Biochemist: What is the target?

Structural biologist: A bacterial RNA methyltransferase of the RsmE family, possibly just one domain of it. The binder is a nanobody that sits against the target's strands and neighbouring helices and loops.

Biochemist: Both chains are numbered sequentially, without an antibody scheme.

The target is: NVELLVSVTIAMGFPKGDKLEFVAQKATELGMTALWAFPADWSVVKWDGKKLAKKAEKLEKIAQGASEQSKRNRIPAVRLFEKKSDFLAQL

The starting nanobody is: QVKLEESGGGSVQTGGSLRLTCAASGRTASIFDMGWFRQAPGKEREFVSGISLNGGNTGYADSVKGRFTISRDNAKNTVDLQMNSLKPEDTAIYYCAASQVSSKLRNEDQYSYWGQGTQVTVSS

Structure prediction before any mutation:
């Protein structure tokens, strides 16, 4: 069992480019249980729920691979928010 | 890797009540936004109700407001839909859906995981 004794969630703004995929991979390798991402004030990309669902599926696959490489028993949860207000409402 | 299983469907007379439960299981640590949708014969699937992860945001189709109540129990990974004052037009297959994104609860496209559905039949 290589899972952390506590649940750790990283929350961050959508970065430029495909850096979110890198963060998902590295956070998973470091033992995070979840990654939540939301559009920051400087974000120029506006994705609808369908596009966000596809990105979340891709990020989940990346986290799956990283979990297997790190011998974790659970796949970390990835959650994406369409609006910053949706993220703030869940805090 | 999330599996959703609906239960609680069945037949009731007009004015009756049913309680649907959606149980989530899988390797993912938590259920995110959850929704109930329904599809009557010959009609498109439509939004019924939805609830955010912490329960602070709920949504209802106009046709069910005041009659249906959605709730969730994150410790059990379940979401319930209490359906009161049922009408024949509520007859449909009811599907539970789960989303990895937080967008619009009513937006069917955000939901990546779907249950097999449970039949609700309301007779006159």

What is the evidence?

Structural biologist: Every structure and effect on binding here is computed, not measured. Each design is compared with the parent, the best design so far.

Biochemist: What does S112P do in CDR3?

Structural biologist: S112 hydrogen-bonds to target E57. The mutation is predicted to be damaging, and the binder can no longer be placed reliably. Proline lacks the hydroxyl and restricts the backbone; either could matter.

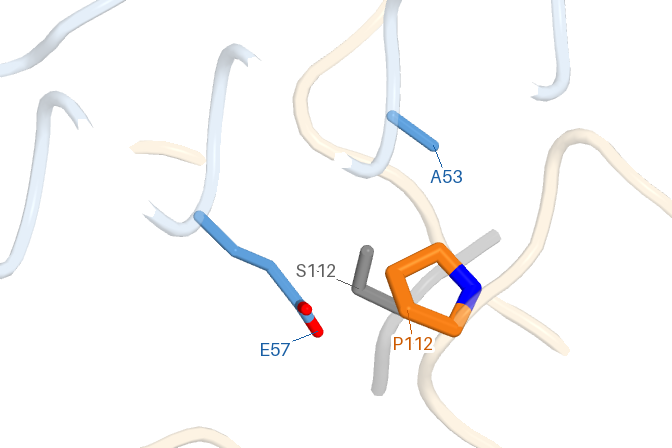
S112P near target A53 and E57, with the old side chain gray, the new one orange and target residues blue. Here and below, any dashes link polar atoms that lie close in one sampled model; the discussion ignores those that don't recur across predictions.

Biochemist: And L105F, in the same loop?

Structural biologist: L105 has no consistent contact with the target. Predicted affinity rises, so F105 joins the parent. It makes no lasting contact either, leaving the gain unexplained.

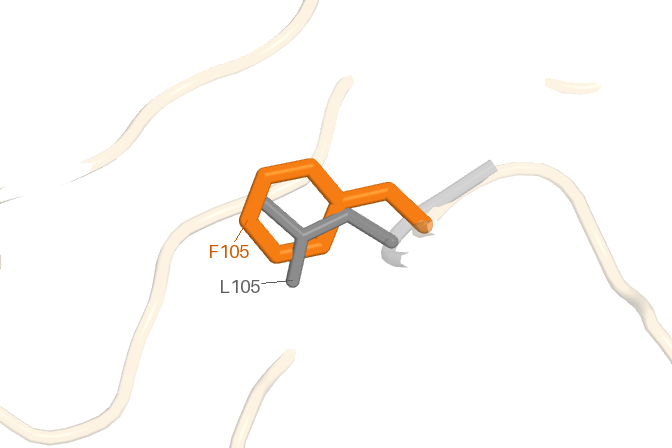
L105F, with no target residue close enough to draw.

Biochemist: What about L53Y in CDR2?

Structural biologist: L53 lies against target W36 and R79. This is a predicted gain, and it carries forward. Tyrosine keeps both contacts and reaches Q90, which may offset the binder's N54 losing touch with Q90 and its Q100 with target A56.

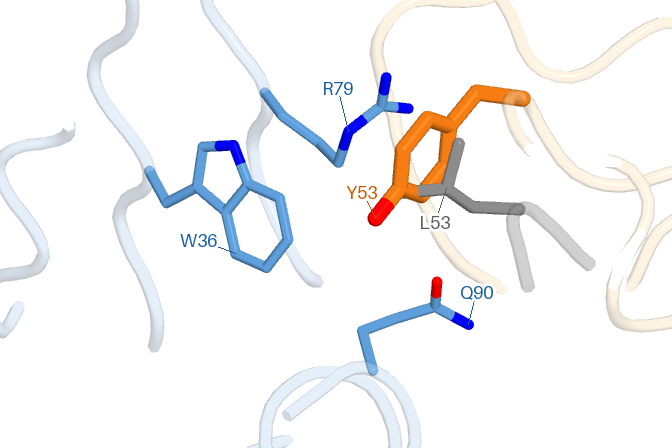
L53Y with target W36, R79 and Q90.

Biochemist: Q100H, in CDR3?

Structural biologist: Q100 hydrogen-bonds to target E60 and the V78 backbone, and pairs backbone to backbone with L80. The mutation is predicted to be tolerated, with no advantage, so the parent stands. Histidine trades the E60 bond for packing against A56 and E60. Keeping both bonds to the strand may be enough.

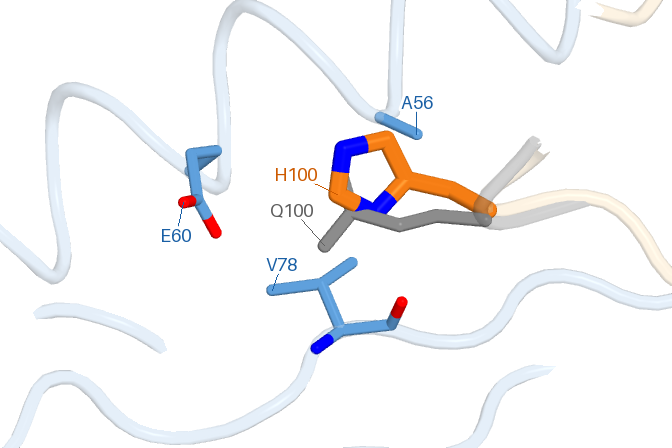
Q100H with target A56, E60 and V78.

Biochemist: How does Q110K fare?

Structural biologist: Q110, in CDR3, rests against target G49. Lysine is predicted to stabilize the complex and is kept. It touches the same glycine and forms no salt bridge. The binder's N54 regains a hydrogen bond to target Q90, but the local contacts don't explain the gain.

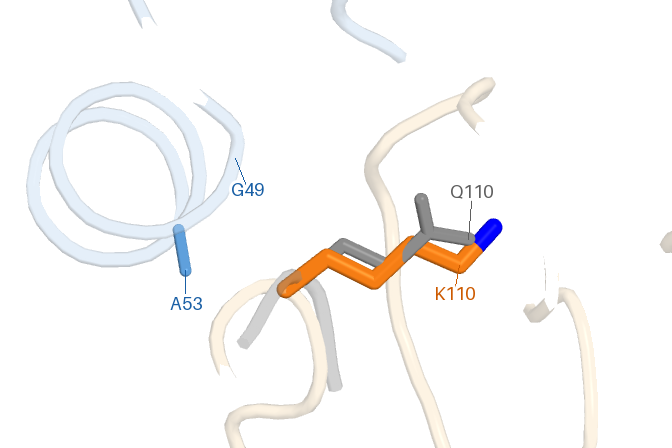
Q110K with target G49 and A53.

Biochemist: And S102Y?

Structural biologist: In CDR3, S102 hydrogen-bonds to target R79, touches F81 and pairs with the backbone of L80 and E82. This design is expected to be a weaker binder. Tyrosine keeps the pairing and the F81 contact and reaches D86 and Q90, but loses the R79 bond. A small polar residue seems to fit better.

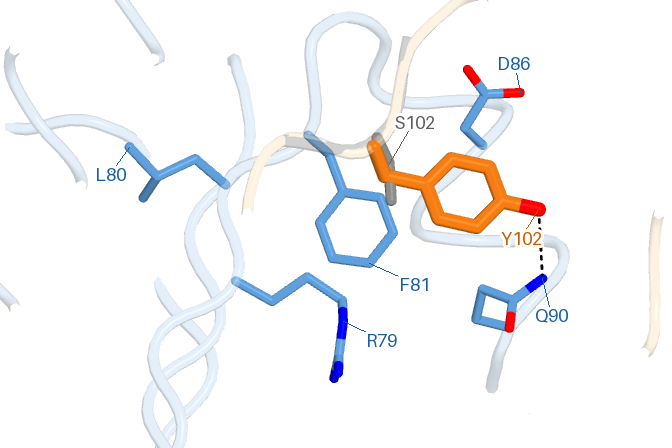
S102Y with target R79, L80, F81, D86 and Q90.

Biochemist: What happens with R27K in CDR1?

Structural biologist: In the current parent, R27 forms a salt bridge with target E60, touches I75 and hydrogen-bonds to the backbone of I75 and P76. Predicted affinity falls sharply. Lysine keeps the salt bridge but loses the rest. Charge alone appears insufficient: arginine's branched tip can donate hydrogen bonds to several partners at once.

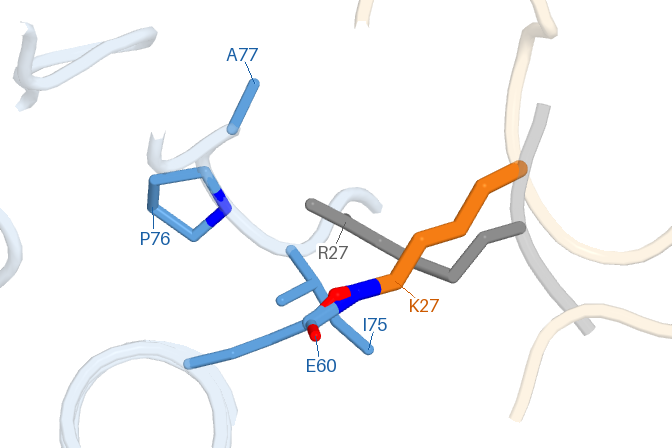
R27K with target E60, I75, P76 and A77.

Biochemist: What does Y53L do in this parent?

Structural biologist: Y53 contacts target W36, R79 and Q90, and by now also hydrogen-bonds to Q90. Restoring leucine gives a large predicted loss. It only grazes R79 and Q90. CDR1 shifts too: the binder's A29 and F32 gain contacts with R79, while I31 and D33 lose theirs. Position 53 may help hold that arrangement around R79.

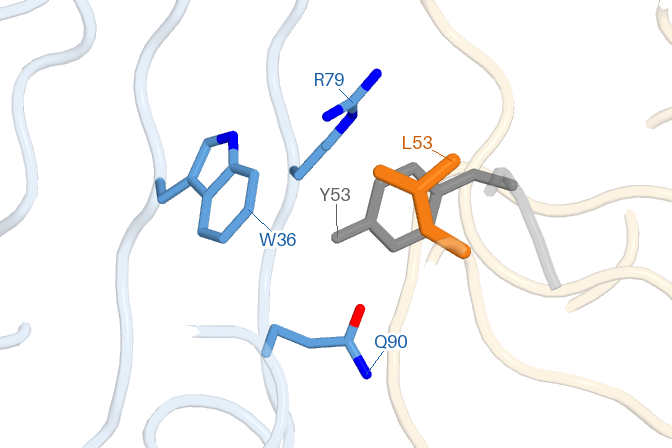
Y53L with target W36, R79 and Q90.

Biochemist: Y113A, at the end of CDR3?

Structural biologist: Y113 only brushes target E57 and E60 in the parent. Alanine is predicted to destabilize the complex. It makes no regular contact, and the binder's S112 loses its bond to E57, so the ring may help position its neighbour.

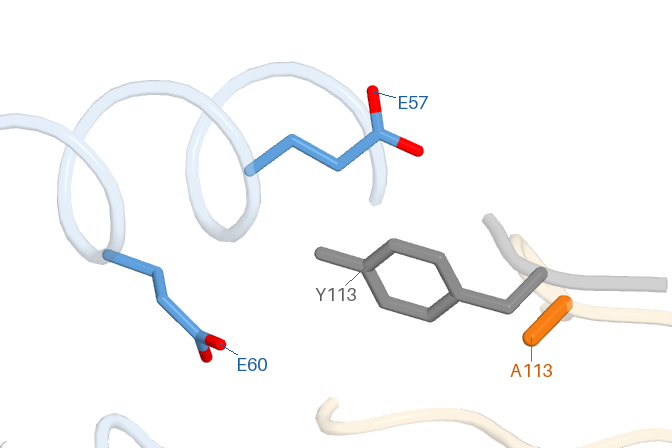
Y113A with target E57 and E60.

Biochemist: And D109E?

Structural biologist: D109, in CDR3, leans against target K50. Predicted affinity is essentially unchanged, and aspartate stays. Glutamate makes the same contact, suggesting that the extra length matters little.

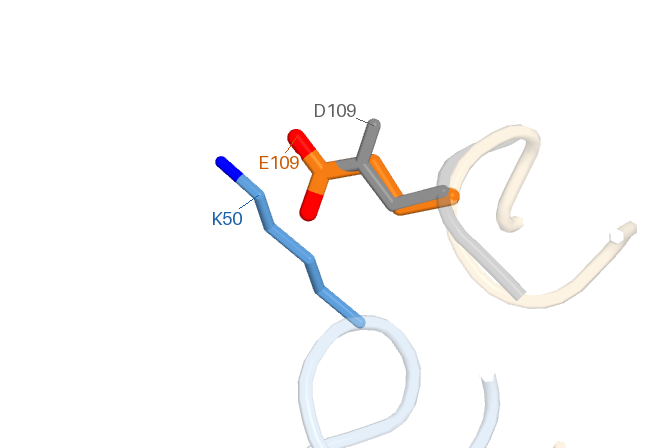
D109E with target K50.

Biochemist: What about K110H?

Structural biologist: K110 touches target G49. Histidine brings a predicted loss. It contacts G49 and E82, and the binder's K104 gains a salt bridge with target D86, but the bond from binder N54 to target Q90 goes. That bond accompanies lysine and is absent with glutamine or histidine, though any causal link is uncertain.

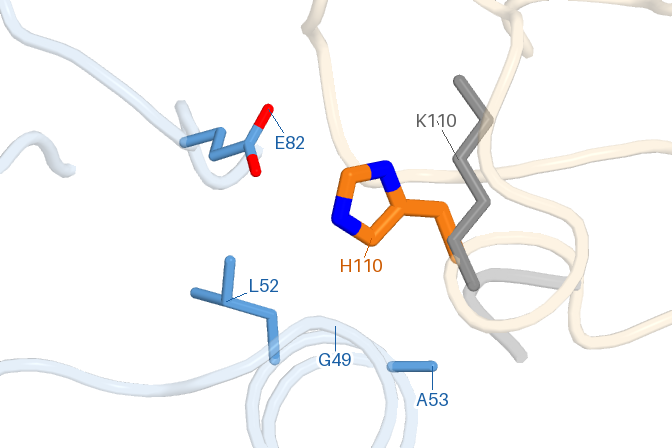
K110H with target G49, L52, A53 and E82.

Biochemist: How does R27Y compare?

Structural biologist: R27 links target E60 with the backbone of I75 and P76. Tyrosine is predicted to be severely damaging. It lies against N73, R74 and I75 with none of those polar bonds, and binder S102 loses its bond to target R79. As with lysine, the likely cost is arginine's bonding network.

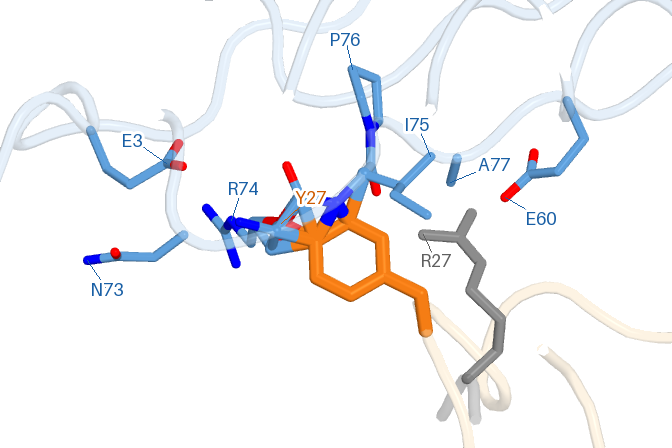
R27Y with target E60 and the stretch from N73 to A77.

Biochemist: F32W, also in CDR1?

Structural biologist: F32 makes only glancing contact with target R79. This design is expected to be a much weaker binder. Tryptophan just skims E60 and R79, while the binder's R27 loses its salt bridge and both backbone bonds. The larger ring probably displaces that arginine.

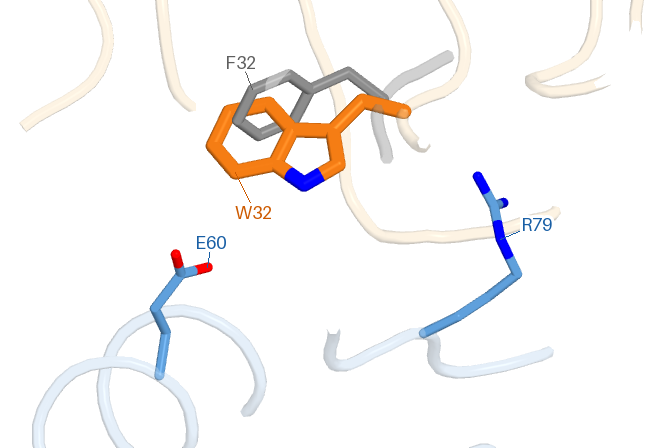
F32W with target E60 and R79.

Biochemist: And D109L?

Structural biologist: D109 sits against target K50. Leucine is predicted to be tolerated, without displacing the parent. It keeps that contact, so the negative charge seems dispensable despite the nearby lysine.

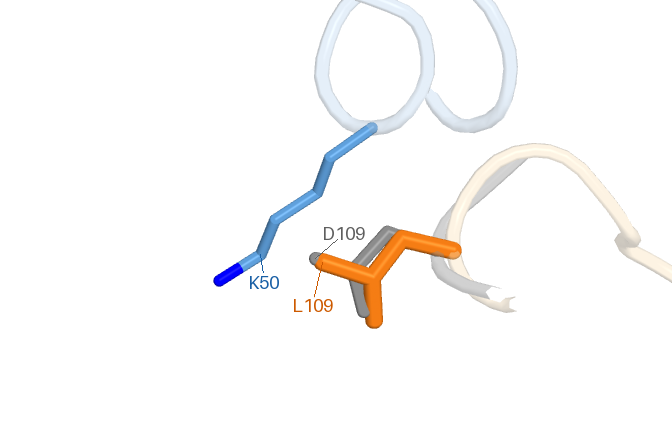
D109L with target K50.

Biochemist: What does Y53N do?

Structural biologist: Y53 touches target W36, R79 and Q90 and hydrogen-bonds to Q90. Predicted affinity stays about level, and tyrosine remains. Asparagine gives up W36 but keeps the R79 contact and the Q90 bond, although the binder's N54 and S102 each lose a side-chain bond. Since leucine fares much worse in this parent, a polar group reaching Q90 may matter more than the ring.

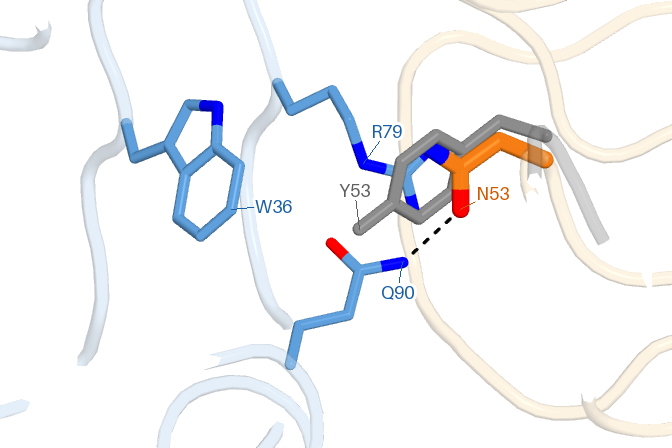
Y53N with target W36, R79 and Q90.

Biochemist: V101W, in CDR3?

Structural biologist: V101 nestles against L52 and A53 on a target helix. The result is a large predicted loss, with no trustworthy binding arrangement. Tryptophan is probably too bulky for that space.

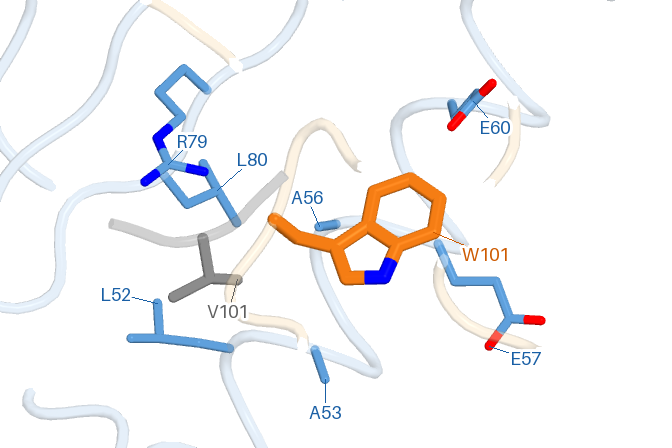
V101W with surrounding target residues, including L52, A53 and L80.

Biochemist: What about D33S in CDR1?

Structural biologist: D33 forms a salt bridge with target R79. Serine is predicted to destabilize the complex greatly, and the binder's position becomes uncertain. Being shorter and uncharged, serine presumably cannot replace that anchor.

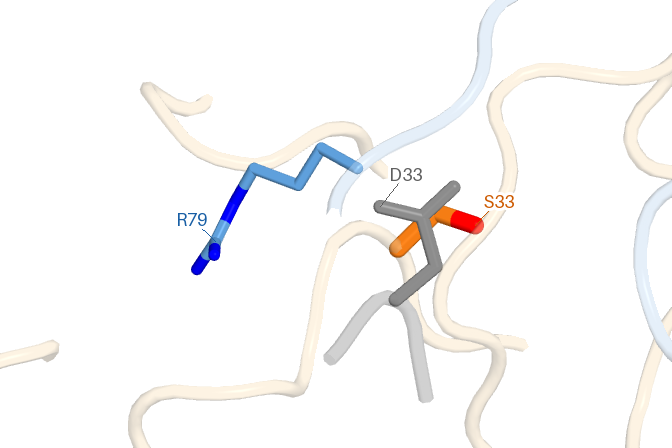
D33S with target R79.

Biochemist: And S103D?

Structural biologist: S103, in CDR3, touches target E82. Predicted affinity falls. Aspartate keeps the contact but puts two negative charges close together, so repulsion is the likely cause.

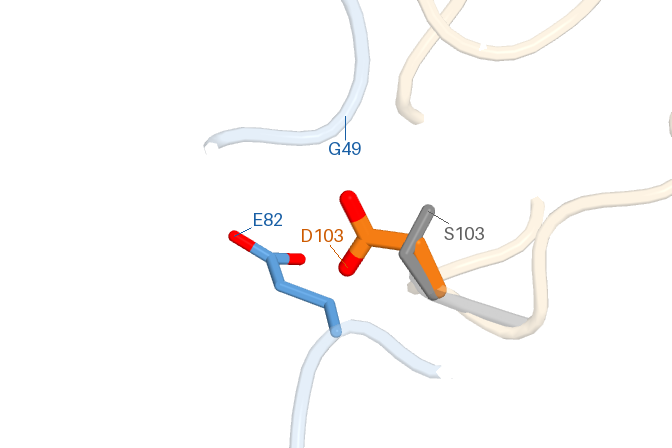
S103D with target G49 and E82.

Biochemist: Which design comes out best?

Structural biologist: The one carrying L53Y, L105F and Q110K. It is expected to be a much stronger binder than the start, and its interface is modelled with confidence.

Its sequence is: QVKLEESGGGSVQTGGSLRLTCAASGRTASIFDMGWFRQAPGKEREFVSGISYNGGNTGYADSVKGRFTISRDNAKNTVDLQMNSLKPEDTAIYYCAASQVSSKFRNEDKYSYWGQGTQVTVSS

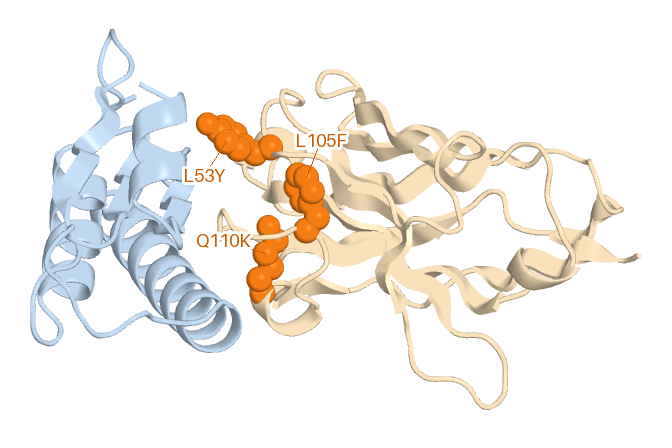
The final complex, with the target pale blue, the binder pale orange and the side chains that differ from the start as orange spheres.

Biochemist: So what does this target want from a binder?

Structural biologist: The predictions favor CDR3 residues 100 to 102 running along the target strand and bonding to its backbone from V78 to E82. Position 100 takes glutamine or histidine, while 101 suits a compact hydrophobic side chain and 102 a small polar one.

In CDR1, they favor arginine at 27, linking target E60 to the I75 and P76 backbone, and aspartate at 33, facing target R79. In CDR2, position 53 suits tyrosine or asparagine, either able to hydrogen-bond to target Q90. Binder S112, bonded to target E57, is worth keeping along with its neighbour Y113. F105 and K110 are favored for unclear reasons, and 109 accepts acidic or hydrophobic residues.

The predictions argue against extra bulk at binder positions 32, 101 and 102, proline at 112, and a negative charge at 103 beside target E82.